# A nanobody against a helix-turn-helix regulator

Let us begin with a glutamate. It sits near the end of a helix in our target, a helix-turn-helix transcriptional regulator from Eubacteriales, and one loop of our starting nanobody gathers around it in a cluster of backbone hydrogen bonds. Every structure and binding effect we discuss is computed, and none is measured.

Here is the target, which may be one domain of the protein: MDKNFIRERITALRLKKGISEYKMSYDLGHSKNYINNIMNNDTLPALSELLYICEYFGISVSDFFEEEVENPVLVRKVTALAKELKEEDLNAVITVMEQLLKKKEQRQPR

And here is the starting nanobody, our binder: QVQLVESGGGLVQAGGSLRLSCAASGSITDFNAMGWYRQAPGKQRELVAAIFNLGLIRYADSVKGRFTLSRDNAKNTVYLQMNSLKPEDTAVYYCNVSSAVDYWGQGTQVTVSS

The predicted pose of the binder on its target:
Amino acid sequence: MDKNFIRERITALRLKKGISEYKMSYDLGHSKNYINNIMNNDTLPALSELLYICEYFGISVSDFFEEEVENPVLVRKVTALAKELKEEDLNAVITVMEQLLKKKEQRQPR
Amino acid sequence: QVQLVESGGGLVQAGGSLRLSCAASGSITDFNAMGWYRQAPGKQRELVAAIFNLGLIRYADSVKGRFTLSRDNAKNTVYLQMNSLKPEDTAVYYCNVSSAVDYWGQGTQVTVSS
Repeated sequence: MDKNFIRERITALRLKKGISEYKMSYDLGHSKNYINNIMNNDTLPALSELLYICEYFGISVSDFFEEEVENPVLVRKVTALAKELKEEDLNAVITVMEQLLKKKEQRQPR
Repeated sequence: QVQLVESGGGLVQAGGSLRLSCAASGSITDFNAMGWYRQAPGKQRELVAAIFNLGLIRYADSVKGRFTLSRDNAKNTVYLQMNSLKPEDTAVYYCNVSSAVDYWGQGTQVTVSS
């Protein structure tokens, strides 16, 4: 994860909302060039500013840094269920996942 | 469509208090930011206080500790409690609701005399 991830994530979230850099800058309480400067400079927003940015987009900090996965809703559901399992049952689920990954690689019917 | 109605401005002596209200004509459930901006003569409009989508509140440094932003239970009205007012707080105060479309109030004058 590098500086480009943060810039790309901010851009993706901004574009999803249909918002210009100018509007986002003013909505956050900064000068009109604030977001543009983040995108074109080798600096990042301070951590405190990143908290406001996440709030602006209506997401948690963990969601902001979460990598894109193919089926994000299903992956989050798996994670939530896993958090409630005891170690014994969680190991069983891991075994099933490992077998499914081996099956995917081997492509054999039996 | 949302319409914003501001009230509570006026003339007050330094050290006094005012409470600004901004009532929205409709439910505001999806917004990026909402709160208050102000513009003094010859200056650019600046953020005073805003509440963001998940509830975090940002204050301008010049008003922190003196002003308090709040919402009512219905979340159709936003309040700005302004305490310990200074002549430097003299400005037109604008209510703003920012979503995909910006909504602005007409502005209410706050004048703080020394």

Residues are numbered sequentially along each chain, without an antibody numbering scheme. The glutamate is the target's Glu55, flanked by Tyr52 and Tyr56, and the binder's CDR2 covers this patch. CDR1 lies by the target's Lys17 and Tyr56, and CDR3 by its Lys23 and Asp27, while the framework meets its Tyr26 and Gly29. A script picks the substitutions, always in the binder. Each candidate is built from, and compared with, the best design so far, which we call the current lead.

1. We start with Ser98Ala in CDR3, where the serine hydrogen-bonds to the target's Lys23 and Asp27. Predicted affinity is higher, and this candidate becomes the current lead. The alanine simply rests against Asp27, while the binder's Asn32 trades its hydrogen bond to target Lys17 for one to the backbone of target Tyr56. Perhaps the serine's bonds do little to repay the cost of taking its hydroxyl out of water.

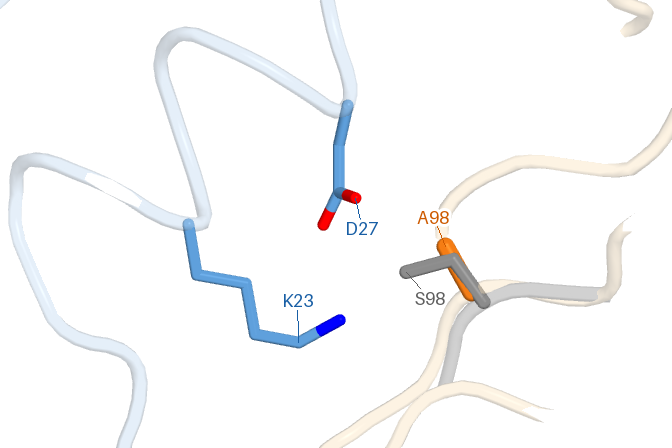
Ser98Ala beside target Lys23 and Asp27, with the old side chain gray, the new one orange and the target's residues blue. These views use one predicted model apiece and draw its polar contacts as dashes; the text counts only contacts that most of the models share.

2. Next come Asp30Asn in CDR1 and Leu54Ile in CDR2. The aspartate forms a salt bridge with target Lys17. The leucine lies against target Glu55, Gly58 and Ile59, and its backbone hydrogen-bonds to Glu55. The pair is predicted to weaken binding greatly, so the lead stays. No reliable complex emerges. Losing the charge could matter, as could branching the side chain next to the backbone, and we cannot separate the two.

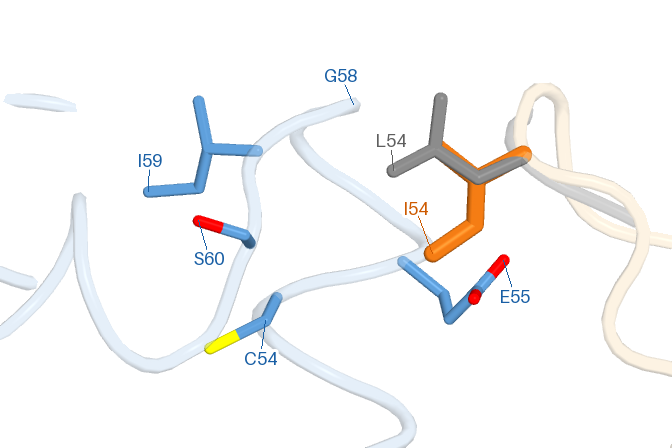
Leu54Ile with target Glu55, Gly58 and Ile59.

3. Now take Asn32Ile with Leu54Asn. In CDR1, Asn32 touches target Tyr56 and bonds to its backbone, while Leu54 covers the end of the Glu55 helix. Predicted affinity is far lower, and we keep neither substitution. The binder's placement becomes uncertain. Isoleucine has no side-chain group for hydrogen bonding, and asparagine is a polar replacement for a leucine lying against target Ile59, so either could be responsible.

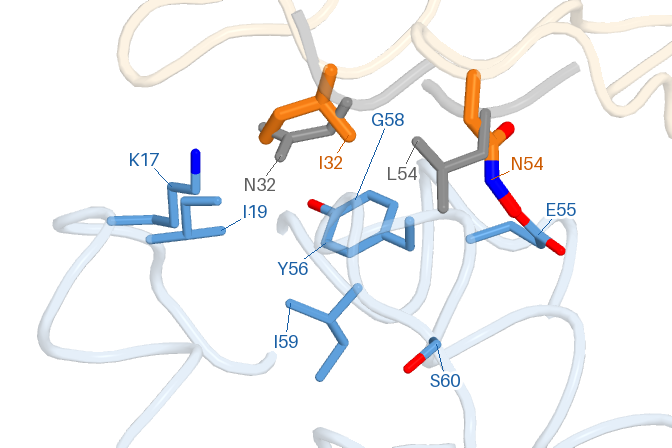
Leu54Asn and Asn32Ile among target Lys17, Glu55, Tyr56 and Ile59.

4. This candidate combines Phe52Leu and Leu54Tyr, both in CDR2. The phenylalanine nestles among target Leu28, Tyr52, Glu55 and Tyr56, and Leu54 meets the neighboring Gly58 and Ile59. The combination is predicted to be very harmful and is dropped. With no dependable structure to inspect, we can only suggest that it leaves a gap at one position, crowds the other, or does both.

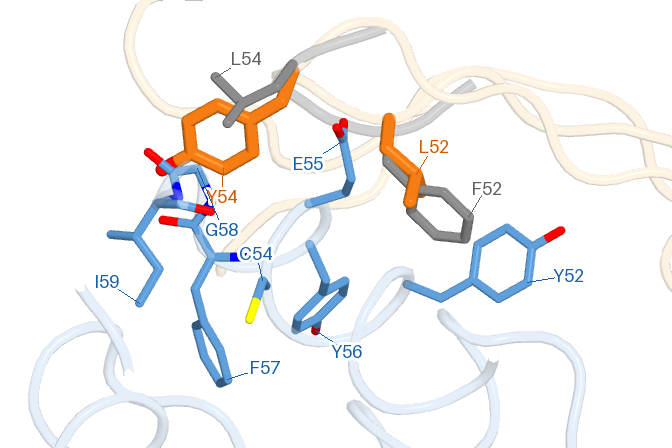
Phe52Leu and Leu54Tyr near target Tyr52, Glu55, Tyr56 and Ile59.

5. Staying in CDR2, we try Asn53His and Gly55Pro. Asn53 makes a backbone-to-backbone hydrogen bond with target Glu55 and touches Gly58, and the backbone of the binder's Gly55 also bonds to that glutamate. Predicted affinity is much lower, leaving the lead in place. The model finds no convincing arrangement. Proline is a natural suspect, since it lacks an amide hydrogen and restricts the backbone, but the histidine may contribute.

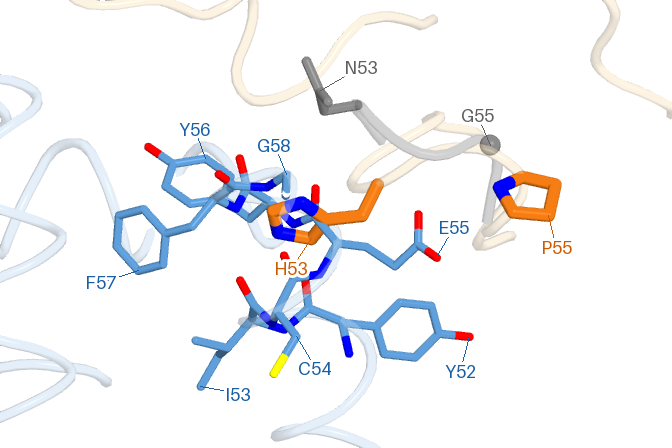
Asn53His and Gly55Pro alongside target Glu55, Tyr56 and Gly58.

6. Here Gly55Ala accompanies Asp102Leu. The glycine supplies its backbone bond to target Glu55, while Asp102 in CDR3 pairs with target Lys23 but also sits near the like-charged Asp27. Together they are predicted to weaken binding sharply, and we set them aside. The complex cannot be modelled with confidence. Even a methyl group may disturb a turn that suits glycine, and leucine gives up the salt bridge along with any repulsion.

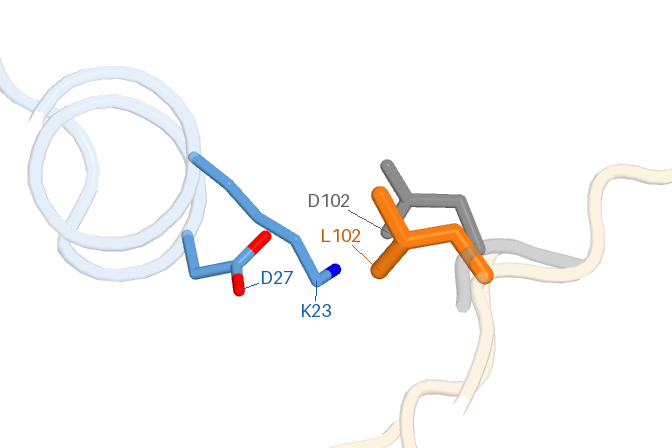
Asp102Leu beside target Lys23 and Asp27.

7. Consider Phe52Trp with Ile57Gly. The binder's Phe52 sits by the target's Leu28, Tyr52 and Tyr56, whereas Ile57, also in CDR2, only grazes target Tyr52. This is predicted to be strongly harmful, so the lead is unchanged. No trustworthy binding mode appears. Tryptophan may be too large for the space, or glycine may loosen the strand that supports the loop.

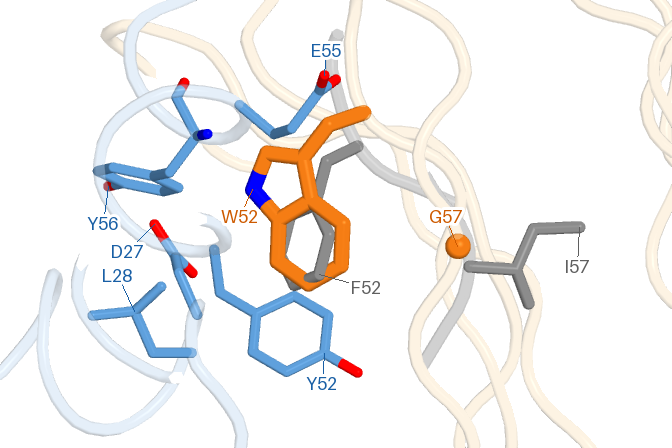
Phe52Trp and Ile57Gly with target Leu28, Tyr52, Glu55 and Tyr56.

8. We turn to Asp30Gln and Val101Pro. Asp30 has its salt bridge to target Lys17, and Val101 in CDR3 just brushes target Lys23. Predicted affinity is lower, and the candidate is discarded. Neither new residue keeps a consistent contact, and the binder's Asn32 loses its bond to the backbone of target Tyr56. The missing charge may let CDR1 shift, although the proline could also alter the fit.

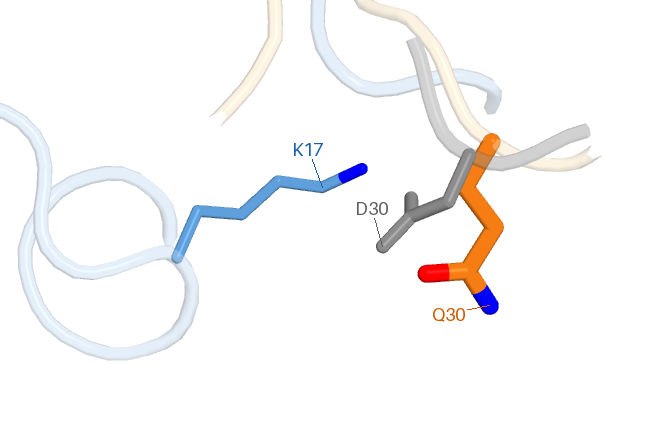
Asp30Gln near target Lys17.

9. Two neighbors in CDR1 change together, Asn32Ser and Ala33Gln. The asparagine contacts target Tyr56 and its backbone, while the alanine hardly reaches target Asp27. The pair is predicted to strengthen binding, and we carry both forward. Serine preserves the asparagine's contacts, and glutamine now lies along Asp27 and hydrogen-bonds to its backbone. That added reach is a plausible explanation, though neither substitution is tested alone.

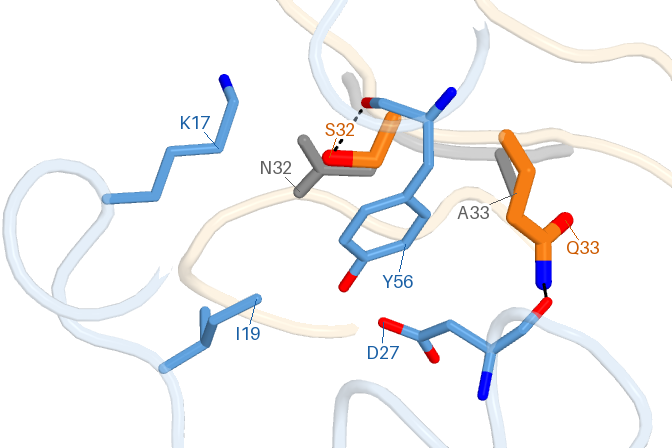
Asn32Ser and Ala33Gln with target Asp27 and Tyr56.

10. Now we make Ser32Tyr and Asn53Gln. The serine touches target Tyr56 and bonds to its backbone, and the asparagine meets target Glu55 and Gly58. Predicted affinity is higher, giving us a new lead. The tyrosine gives up the backbone bond but spreads across target Lys17, Ile19, Lys23 and Tyr56, where the lysines' hydrocarbon stems can help accommodate a ring. Glutamine keeps the asparagine's contacts and picks up a bond to the Tyr56 backbone. The two seem complementary, one covering surface while the other takes over hydrogen bonding.

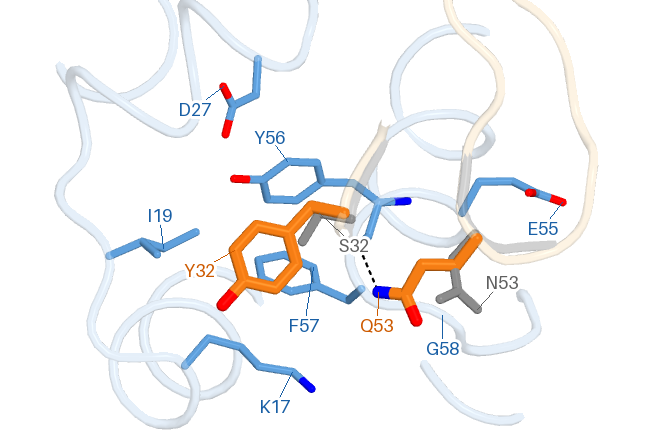
Ser32Tyr and Asn53Gln among target Lys17, Ile19, Glu55, Tyr56 and Gly58.

11. This time Phe52Leu comes alone, replacing the ring that contacts target Leu28, Tyr52, Glu55 and Tyr56. It is predicted to be severely harmful, and phenylalanine stays. The binder no longer has a well-defined placement. Because nothing else changes, we can attribute the loss to this position. Hydrophobicity alone seems insufficient, and a flat ring of this size probably fits the target's tyrosines better.

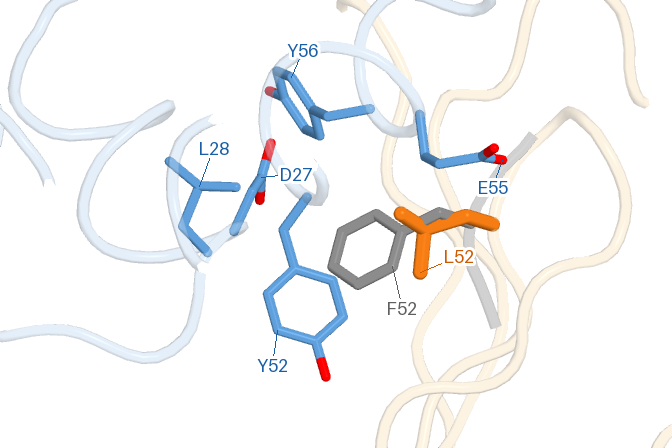
Phe52Leu among target Leu28, Tyr52, Glu55 and Tyr56.

12. With Gln53Thr, we replace the CDR2 residue that bonds to the backbones of target Glu55 and Tyr56 and touches Gly58. The substitution is predicted to weaken binding, so we retain glutamine. Threonine still touches Gly58 and bonds to the Glu55 backbone, but both the backbone-to-backbone pairing and the Tyr56 bond disappear. Its short, branched side chain probably lacks the reach and may nudge the loop.

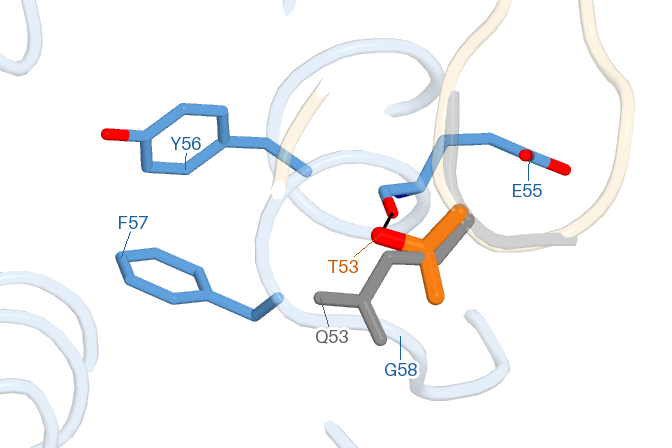
Gln53Thr beside target Glu55, Tyr56 and Gly58.

13. Over in CDR3, Ala100Ser changes a residue that only skims target Lys23. It is predicted to be harmless, with affinity essentially unchanged, and the current lead stands. The serine finds no lasting partner on the target, so its hydroxyl presumably faces water.

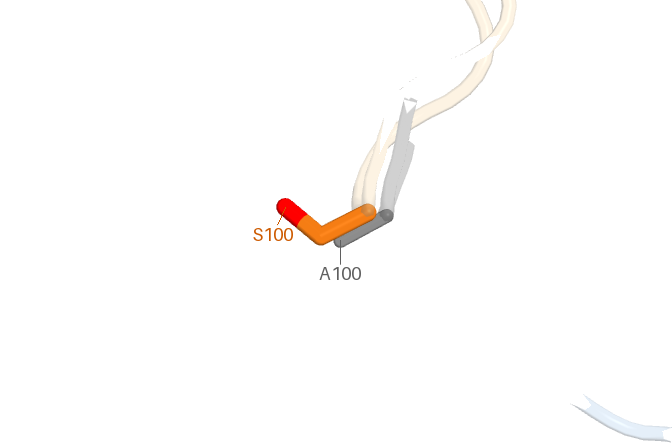
A close-up of Ala100Ser, with no target residue near enough to be drawn.

14. Back in CDR2, we pair Leu56Val with Ile57Leu. Leu56 lies against target Leu51, Tyr52 and Glu55 and bonds to Glu55 through its backbone, while Ile57 has only a glancing contact with that tyrosine. Predicted affinity is far lower, and both are rejected. The model cannot settle on a complex. Valine may fall short of the hydrophobic patch, though the neighboring change could also disturb the strand.

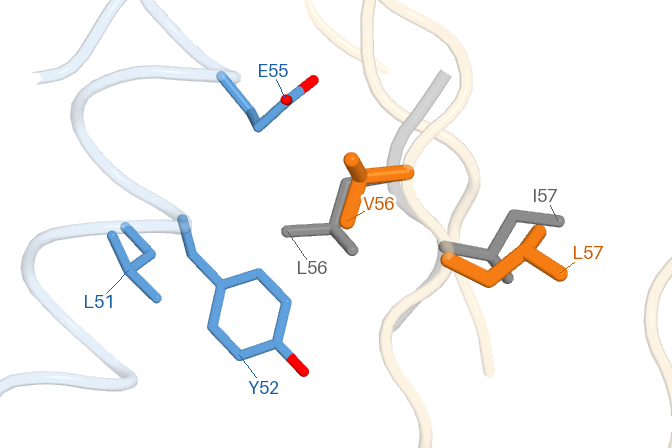
Leu56Val and Ile57Leu with target Leu51, Tyr52 and Glu55.

15. Arg58Leu replaces a CDR2 arginine that forms a salt bridge with target Glu49, bonds to the backbone of Leu28 and leans on Tyr52. This single substitution is predicted to weaken binding drastically, so arginine remains. No credible complex is found. Leucine can offer hydrophobic contact, but it has neither the charge nor the hydrogen-bond donors that this spot appears to need.

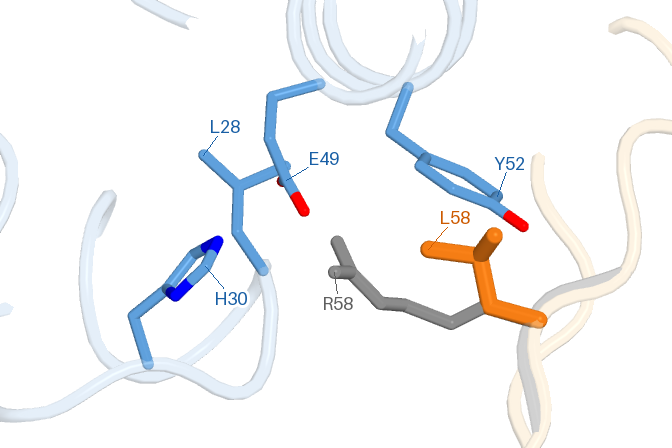
Arg58Leu near target Leu28, Glu49 and Tyr52.

16. Next we combine Leu54Ile and Gly55Leu. Both original residues bond to target Glu55 through their backbones, and the leucine also covers Gly58 and Ile59. The pair is predicted to be highly harmful and goes no further. Its position on the target is unresolved. Branching at one residue and added bulk at the next could each distort the turn around the glutamate.

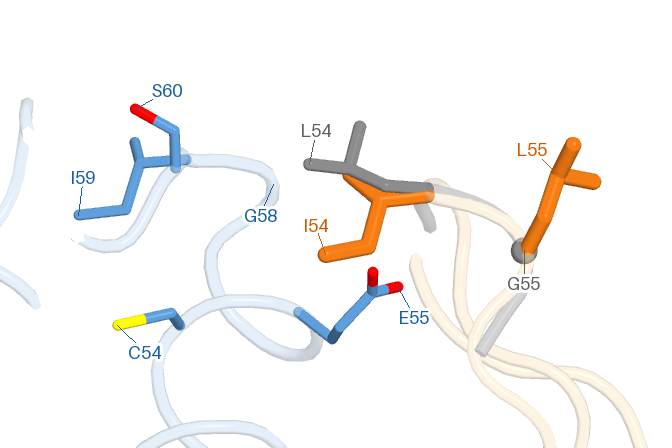
Leu54Ile and Gly55Leu beside target Glu55, Gly58 and Ile59.

17. Here we have Tyr32Asn with Arg58Trp. The tyrosine spans target Lys17, Ile19, Lys23 and Tyr56, and the arginine engages target Glu49, Leu28 and Tyr52. Predicted affinity is much lower, and we keep the lead. Asparagine regains the Tyr56 backbone bond but covers less surface. Tryptophan touches target Gly29 and Tyr52 without replacing the arginine's polar bonds. The binder's Leu56 also loses target Leu51, and its framework Trp104 loses target Tyr26. Both substitutions may contribute, and the result agrees with a need for arginine's charged tip.

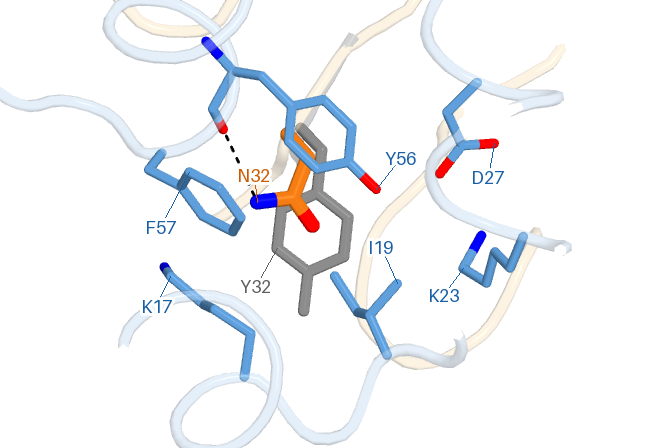
Tyr32Asn among target Lys17, Ile19, Lys23 and Tyr56.

The best design overall is candidate 10, which differs from the start by Asn32Tyr, Ala33Gln, Asn53Gln and Ser98Ala. Its predicted affinity is far higher than the starting nanobody's, and the modelled interface carries moderate confidence.

Here is its sequence: QVQLVESGGGLVQAGGSLRLSCAASGSITDFYQMGWYRQAPGKQRELVAAIFQLGLIRYADSVKGRFTLSRDNAKNTVYLQMNSLKPEDTAVYYCNVASAVDYWGQGTQVTVSS

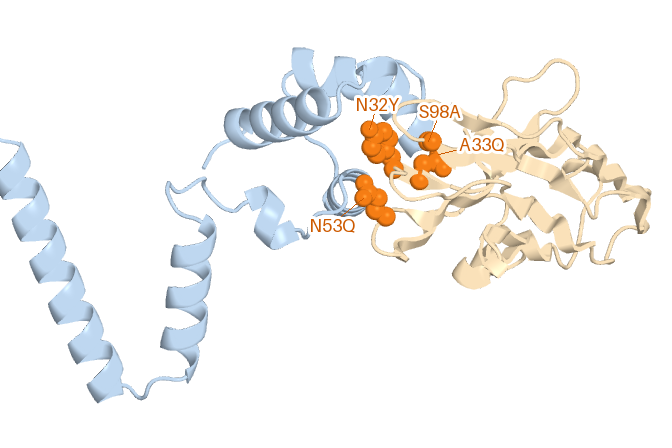
The final complex, with the target pale blue, the binder pale orange and the side chains that differ from the start as orange spheres.

So what does this target want? The predictions favor a CDR2 whose backbone wraps target Glu55, with a phenylalanine ring at binder position 52 and a long, positively charged arginine at 58 reaching target Glu49. Those two choices have the clearest support, from single substitutions. Glutamine is preferred to threonine at binder position 53, where it reaches the target's backbone. The binder's Leu54, Gly55 and Leu56 are best preserved, although every change to them comes paired with another.

Around that core, the predictions favor a binder with an aromatic side chain at 32, a long polar one at 33 reaching target Asp27, and a small nonpolar one at 98, with only the last tested alone. Binder position 100 accepts alanine or serine. They argue against leucine at binder positions 52 and 58 and, more tentatively, against reshaping the CDR2 turn or removing the binder's acidic residues near the target's lysines.